# Mutating a minibinder against Tail protein

Target, Tail protein: MNYKAPFYAVNLSLYKALSGKKDMEWFDASVPIFEIEDYFKHQAEFDYGIIGAAKADCRPNDDVVLWAVSTDMEVYSNYRGRKCIAERLESLLNFLSSQEGWDTLQNVLHANGFHLWRVTVNNMRVNLPLYSEKGTWQSGAASVVLEISQLEK

Starting minibinder: NINNLGIFWRYIQELKEILKRIARRRGASEEAVEKFIEFIGKYLKKVKIEFSLDVIEDIFRLFREYLRR

Every structure and outcome here is a computed prediction, and none comes from a measurement.

## 1. Ser52→Trp and Phe60→Met

What follows from Ser52→Trp in a binder loop and Phe60→Met in helix 3?

Result: The pair is predicted to destabilize the complex, so the starting design remains the baseline. Ser52 originally rests against target Arg118, and Phe60 against target Val64. Tryptophan may be too bulky, or methionine may cover the valine less well, but the variant cannot be placed reliably enough to tell.

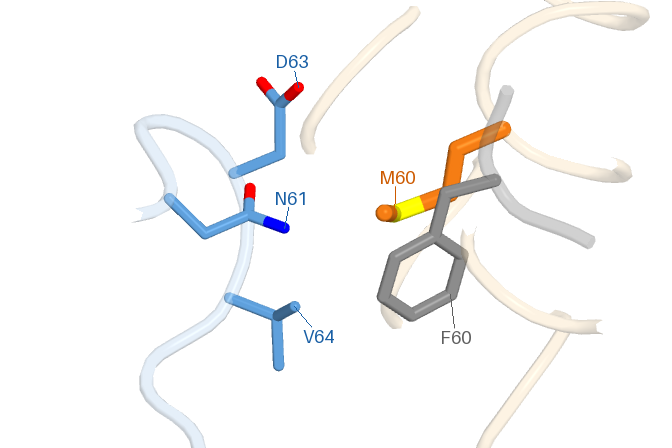
Phe60→Met near target Asn61, Asp63 and Val64, with the old side chain gray, the new one orange and target residues blue. Here and below, any dashes link polar atoms that lie close in one sampled model; the description keeps to bonds found in a majority of the models.

## 2. Glu14→Ser and Ile56→Tyr

How does the binder fare with Glu14→Ser in helix 1 and Ile56→Tyr in helix 3?

Result: This is a predicted loss, and both mutations are dropped. In the baseline, both residues contact target Trp117, and Glu14 also meets target His115. The new geometry is uncertain, though serine could fall short of these rings and tyrosine could crowd the tryptophan.

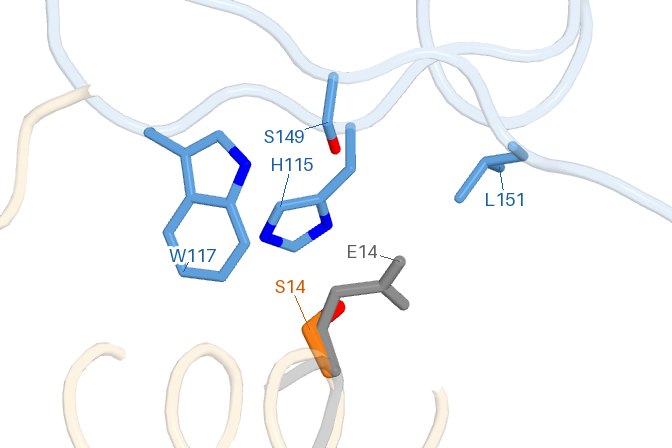
Glu14→Ser laid onto the baseline pose, near target His115 and Trp117.

## 3. Leu15→Tyr and Ile18→Leu

What do Leu15→Tyr and Ile18→Leu do in the binder's first helix?

Result: They are computed to be unfavorable, and the baseline stands. Leu15 only grazes target Trp117, while Ile18 makes a nonpolar contact with target Val64. A larger ring or different branching might disturb that fit, but no dependable pose emerges to show how.

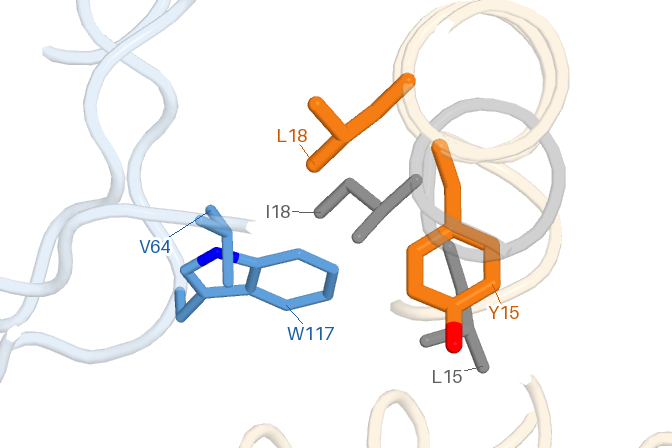
Leu15→Tyr and Ile18→Leu with target Val64 and Trp117.

## 4. Ser52→Asp and Leu53→Met

Where the binder's loop enters helix 3, what is the effect of Ser52→Asp with Leu53→Met?

Result: The variant is predicted to destabilize the complex and is set aside. Leu53 normally nestles among target Arg59, Leu66, Ala68 and Glu147, and its backbone hydrogen-bonds to that glutamate. Flexible methionine may fill this site less well. Aspartate could in principle pair with target Arg118, but the variant's placement is too uncertain to support that.

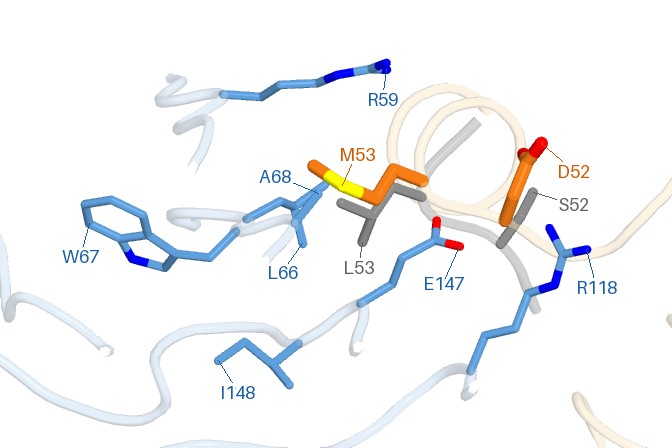
Ser52→Asp and Leu53→Met among target Arg59, Leu66, Ala68, Arg118 and Glu147.

## 5. Phe51→Ile and Ile56→Leu

What happens with Phe51→Ile in the binder's loop and Ile56→Leu in helix 3?

Result: A large predicted gain makes this variant the new baseline. Both positions contact target Trp117 before and after, but Ile51 adds a backbone-to-backbone hydrogen bond with it. Binder Glu50 also picks up target Trp102, while binder Tyr11 loses touch with target His115. The reshaped nonpolar pair may let the loop settle closer to the target's backbone, although neither mutation can be credited alone.

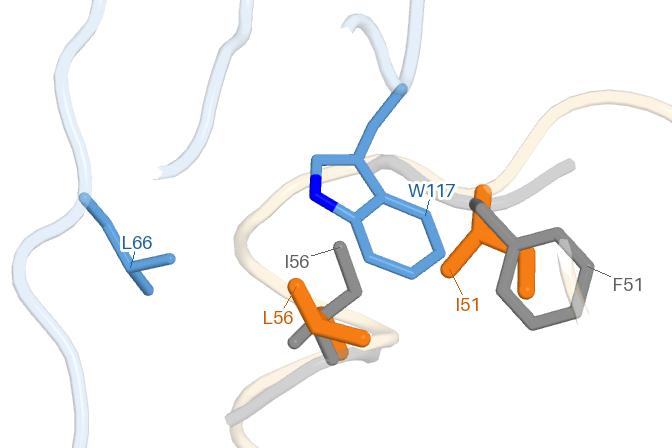
Phe51→Ile and Ile56→Leu beside target Leu66 and Trp117.

## 6. Arg25→Lys and Arg68→Ala

Does it matter if the binder takes Arg25→Lys in helix 1 and Arg68→Ala in helix 3?

Result: The prediction is essentially unchanged, and the baseline is kept. Lysine preserves Arg25's salt bridge to target Asp63 and its hydrogen bond to the backbone of target Asp62, suggesting that either positive side chain serves this acidic loop. Packing against Asp62 is lost, as is a hydrogen bond from binder Arg21. Binder position 68 has no lasting target contact in either form.

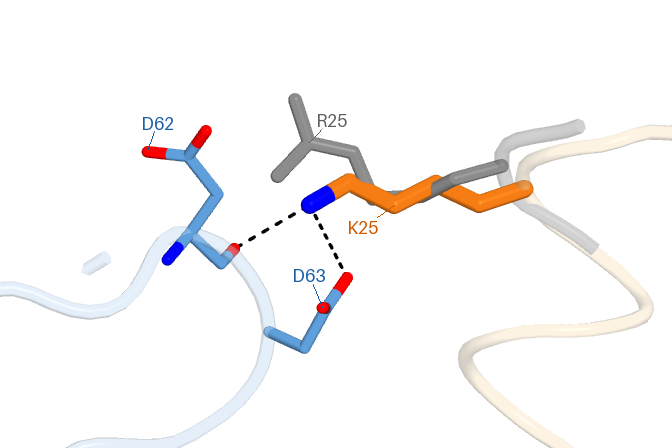
Arg25→Lys with target Asp62 and Asp63.

## 7. Arg25→Lys and Leu53→Ala

What if the binder's Arg25→Lys is paired with Leu53→Ala instead?

Result: This combination is computed to be strongly unfavorable and is discarded. Ala53 still touches target Arg59 and keeps its backbone hydrogen bond to target Glu147, but it no longer packs against target Leu66, Ala68 or Glu147. Since Arg25→Lys is tolerated in variant 6, the likely cause is the space left when leucine shrinks to a methyl group. A new salt bridge from binder Glu50 to target Arg118 does not compensate.

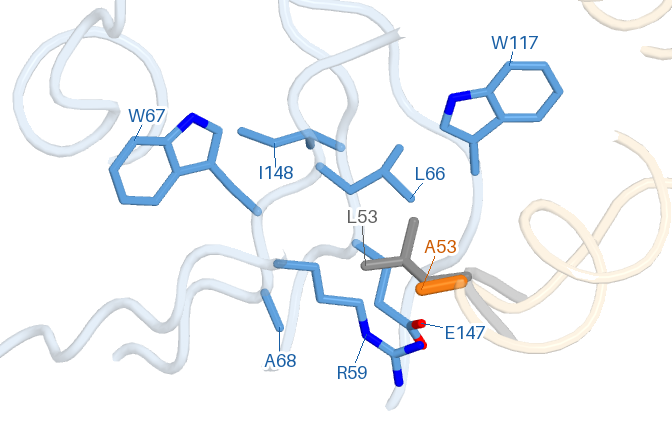
Leu53→Ala amid target Arg59, Leu66, Ala68 and Glu147.

## 8. Arg10→Leu and Glu14→Asn

How does the complex respond when Arg10→Leu and Glu14→Asn remove two charges from binder helix 1?

Result: A predicted loss follows, so neither is retained. Position 10 trades a salt bridge with target Asp103 for contact with target Gln106. The shorter Asn14 still reaches target His115 but not Trp117. Either missing interaction could contribute, and a new hydrogen bond from binder Asn1 to the backbone of target Ser97 is apparently too little in return.

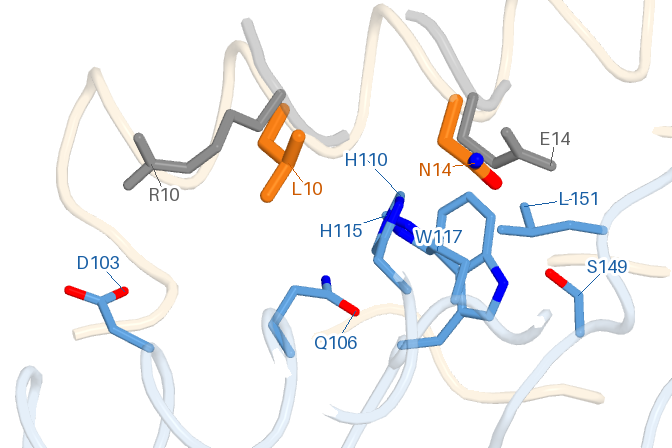
Arg10→Leu and Glu14→Asn near target Asp103, Gln106, His115 and Trp117.

## 9. Asp54→Leu and Leu56→Met

What comes of Asp54→Leu and Leu56→Met, both in binder helix 3?

Result: They are predicted to destabilize the complex greatly, leaving the baseline in place. Leucine cannot reproduce Asp54's salt bridge with target Arg59, and methionine may fit target Trp117 less snugly than Leu56 does. With no trustworthy model of the bound variant, both explanations remain tentative.

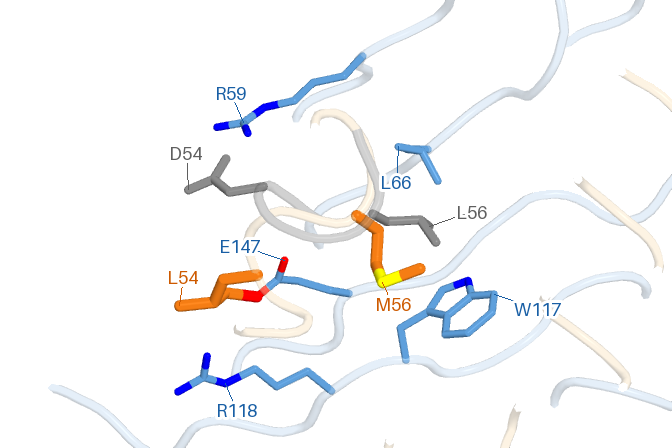
Asp54→Leu and Leu56→Met with target Arg59, Leu66 and Trp117.

## 10. Ile51→Ala and Glu57→Ile

What is the outcome of Ile51→Ala in the binder's loop with Glu57→Ile in helix 3?

Result: The predicted loss is large, and the variant is dropped. Ala51 still touches target Trp117 but lacks the backbone hydrogen bond, and neighboring binder Glu50 loses contact with target Trp102 and Arg118. Ile57 stays against target Leu66 but gives up the salt bridge to target Arg59. Nonpolar contact alone seems insufficient at one or both sites.

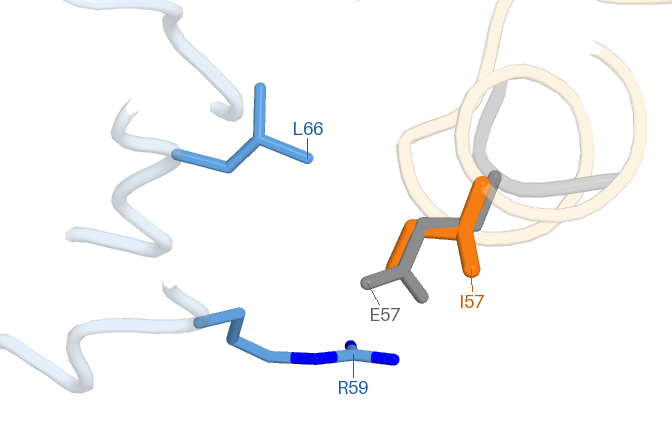
Glu57→Ile beside target Arg59 and Leu66.

## 11. Glu50→Tyr and Leu53→Asp

How do Glu50→Tyr in the loop and Leu53→Asp in helix 3 affect the binder?

Result: The pair is computed to be highly unfavorable and goes no further. Its bound arrangement is unresolved, but aspartate would plausibly be a poor match for the target's nonpolar Leu66 and Ala68 and negative Glu147. Tyrosine may also upset the contacts Glu50 makes with target Trp102 and Arg118.

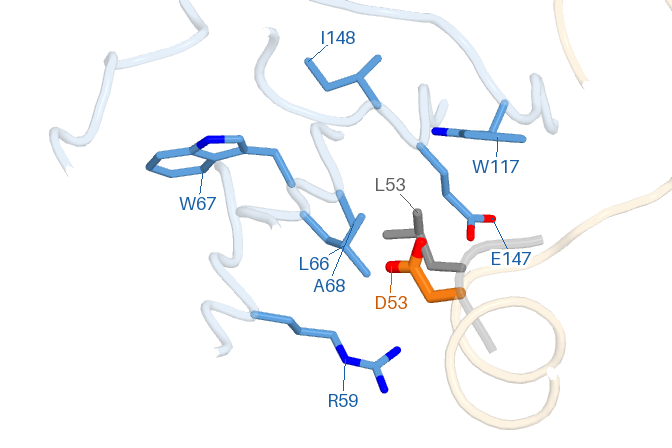
Leu53→Asp among target Arg59, Leu66, Ala68 and Glu147.

## 12. Arg10→Asp and Tyr11→Asn

What do the adjacent mutations Arg10→Asp and Tyr11→Asn do in binder helix 1?

Result: Their computed effect is about neutral, so the baseline holds. Asp10 replaces a salt bridge to target Asp103 with a nearby like charge. Asn11 leaves target Trp102 but keeps touching Trp117, and it hydrogen-bonds to target His115 and the Trp117 backbone. Binder Leu15 and Ile18 also gain contact with Trp117, while binder Arg21 loses its salt bridge to target Glu152. These gains and losses may cancel.

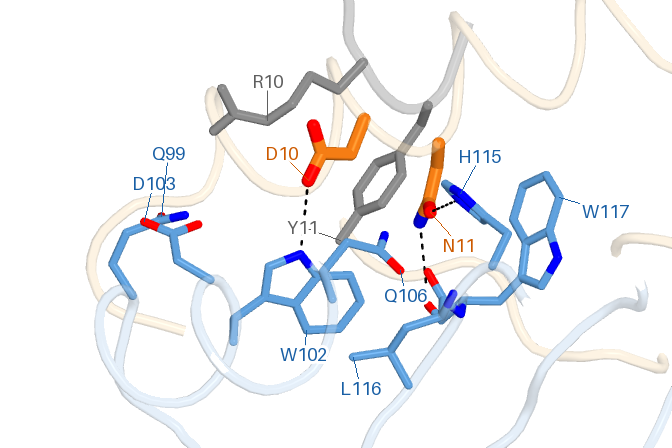
Arg10→Asp and Tyr11→Asn near target Trp102, Asp103, His115 and Trp117.

## 13. Arg26→Lys and Ser52→Leu

What happens when the binder carries Arg26→Lys in helix 1 and Ser52→Leu in the loop?

Result: The variant is rejected with a large predicted loss. In the baseline, Arg26 pairs with target Asp63 and Ser52 lies against target Arg118; the new contacts cannot be assigned with confidence. Lysine keeps the charge, and every variant replacing Ser52 so far fares worse, so suspicion falls on position 52, though it is never changed alone.

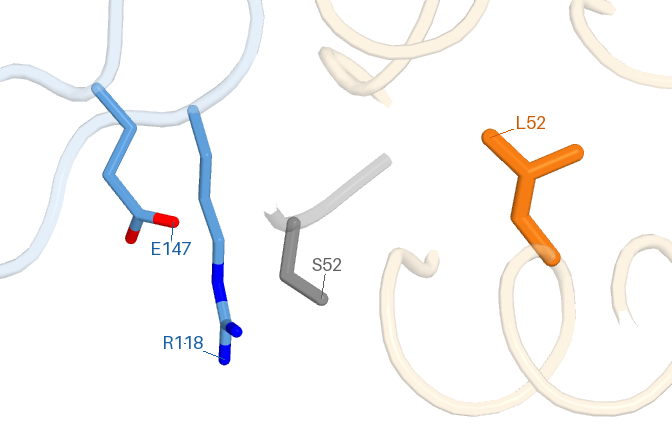
Ser52→Leu laid onto the baseline pose, with target Arg118 and Glu147.

## 14. Tyr11→Asn and Val47→Asn

How does the binder's Tyr11→Asn behave alongside Val47→Asn in helix 2?

Result: The pair is predicted to stabilize the complex greatly and becomes the baseline. Asn11 exchanges tyrosine's contact with target Trp102 for a hydrogen bond to target His115, while staying against Trp117. Binder Arg10 now touches target Gln106 and hydrogen-bonds to target Asn107, although binder Arg21 loses a hydrogen bond and Glu50 its contact with target Trp102.

Position 47 makes no persistent target contact before or after. The contacts therefore point toward the small polar Asn11, whose benefit Asp10 may have masked in variant 12, but an effect of Asn47 on the binder's own shape cannot be excluded.

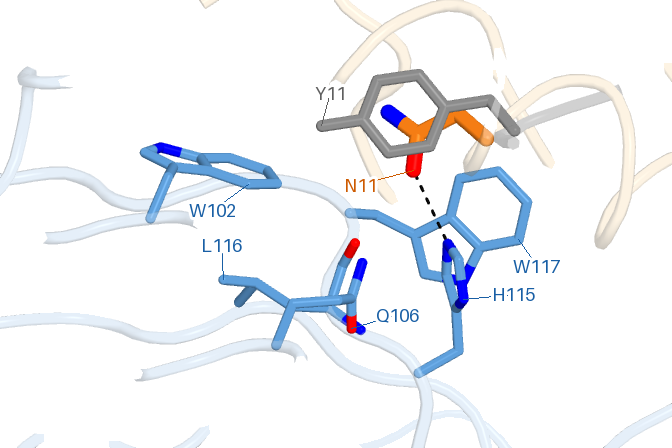
Tyr11→Asn with target Trp102, Gln106, His115 and Trp117.

## 15. Gly6→Asn and Ile37→Leu

What follows from Gly6→Asn in binder helix 1 and Ile37→Leu in helix 2?

Result: Little changes in the prediction, and neither is adopted. Asn6 just brushes target Gln99, where glycine has no stable contact, and neither side chain at position 37 engages the target. Both sites appear peripheral.

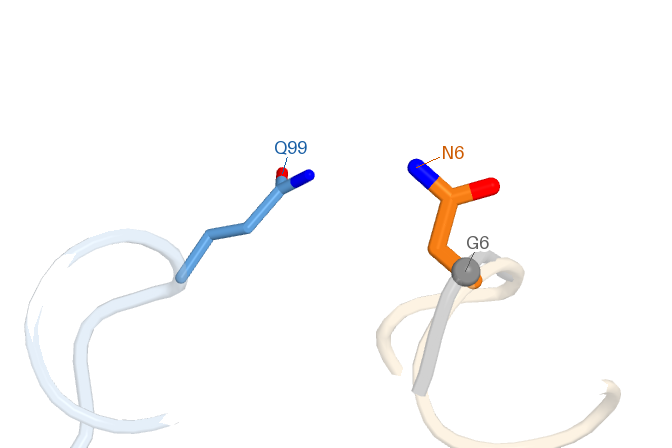
Gly6→Asn near target Gln99.

## 16. Arg10→Glu and Lys46→Glu

What if Arg10→Glu and Lys46→Glu reverse charges in binder helices 1 and 2?

Result: There is no clear predicted gain or loss, so the baseline stays. Glu10 gives up arginine's hydrogen bond to target Asn107 and bonds to target Trp102 and Gln106, but sits near the negative target Asp103. Position 46 has no regular target contact. Binder Asn11 and Ile18 gain interactions with target Trp117, and binder Glu50 a salt bridge with target Arg118, without net benefit.

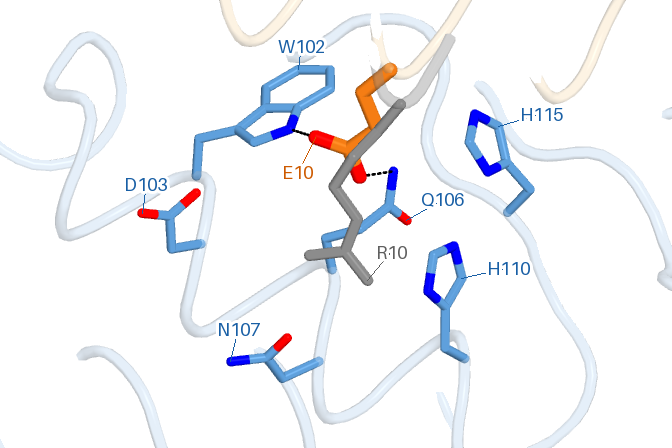
Arg10→Glu among target Trp102, Asp103, Gln106 and Asn107.

## 17. Arg10→Glu and Glu38→Lys

How does the binder's Arg10→Glu fare with Glu38→Lys in helix 2?

Result: This too is computed to be roughly neutral and is not kept. Glu10 again hydrogen-bonds to target Trp102 and Gln106, and the extra contacts with target Trp117 recur, while position 38 forms no lasting contact. The close approach to target Asp103 is absent here, so repulsion alone cannot explain why the added bonds bring no gain.

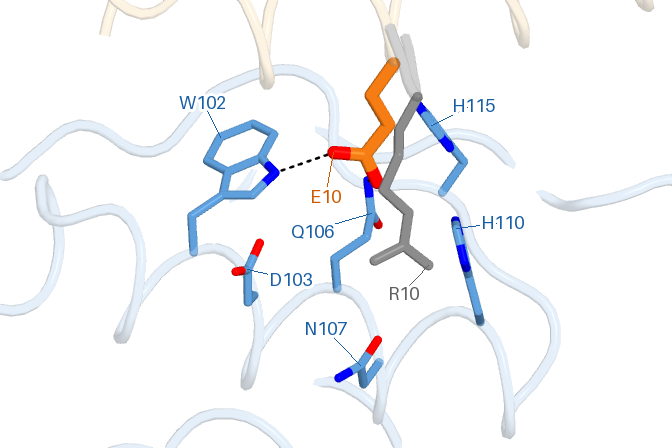
Arg10→Glu with target Trp102, Asp103, Gln106 and Asn107.

## 18. Ile2→Asn and Glu17→Lys

What is the effect of Ile2→Asn in the binder's opening loop and Glu17→Lys in helix 1?

Result: Predicted stability stays about level, and the baseline is retained. Neither position holds a consistent contact with the target before or after, which probably explains the indifference.

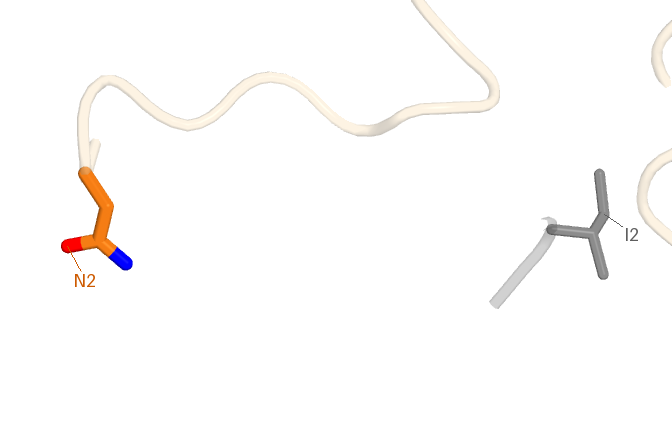
Ile2→Asn with the old binder laid onto the new pose and no target residue close enough to draw.

## What the target wants from a binder

The best design is variant 14, which carries Tyr11→Asn, Val47→Asn, Phe51→Ile and Ile56→Leu. It shows a large predicted gain over the start, and its interface is modelled with confidence.

Final minibinder: NINNLGIFWRNIQELKEILKRIARRRGASEEAVEKFIEFIGKYLKKNKIEISLDVLEDIFRLFREYLRR

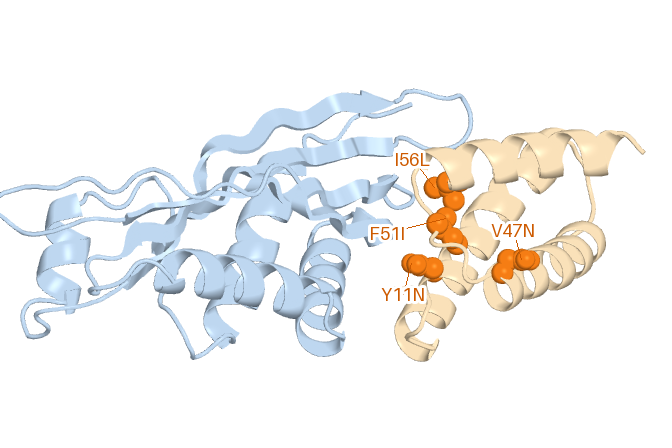
The whole final complex, with the target pale blue, the binder pale orange and side chains that differ from the start as orange spheres.

The predictions favor surrounding target Trp117 with moderately sized side chains: aliphatic Ile51 and Leu56, a glutamate at 14 long enough to reach it, and Asn11, which also hydrogen-bonds to target His115. They favor leucine at binder position 53, filling the site formed by target Arg59, Leu66, Ala68 and Glu147, next to a small serine at 52. Nonpolar binder Ile18 and Phe60 cover target Val64.

Around this core, the predictions favor complementary charges. Binder Asp54 and Glu57 pair with target Arg59, while binder Arg25 and Arg64 pair with target Asp63. Lysine appears acceptable at binder position 25, and position 10 accommodates either arginine or glutamate as a hydrogen-bonding partner.

The predictions argue against shrinking or charging binder Leu53, replacing Ser52, trimming Ile51 or Glu14, putting tyrosine or methionine at 56, and exchanging the acids at 54 and 57 for nonpolar residues. Because all mutations come in pairs, each single-position preference is an inference, with the case for Leu53 the best supported.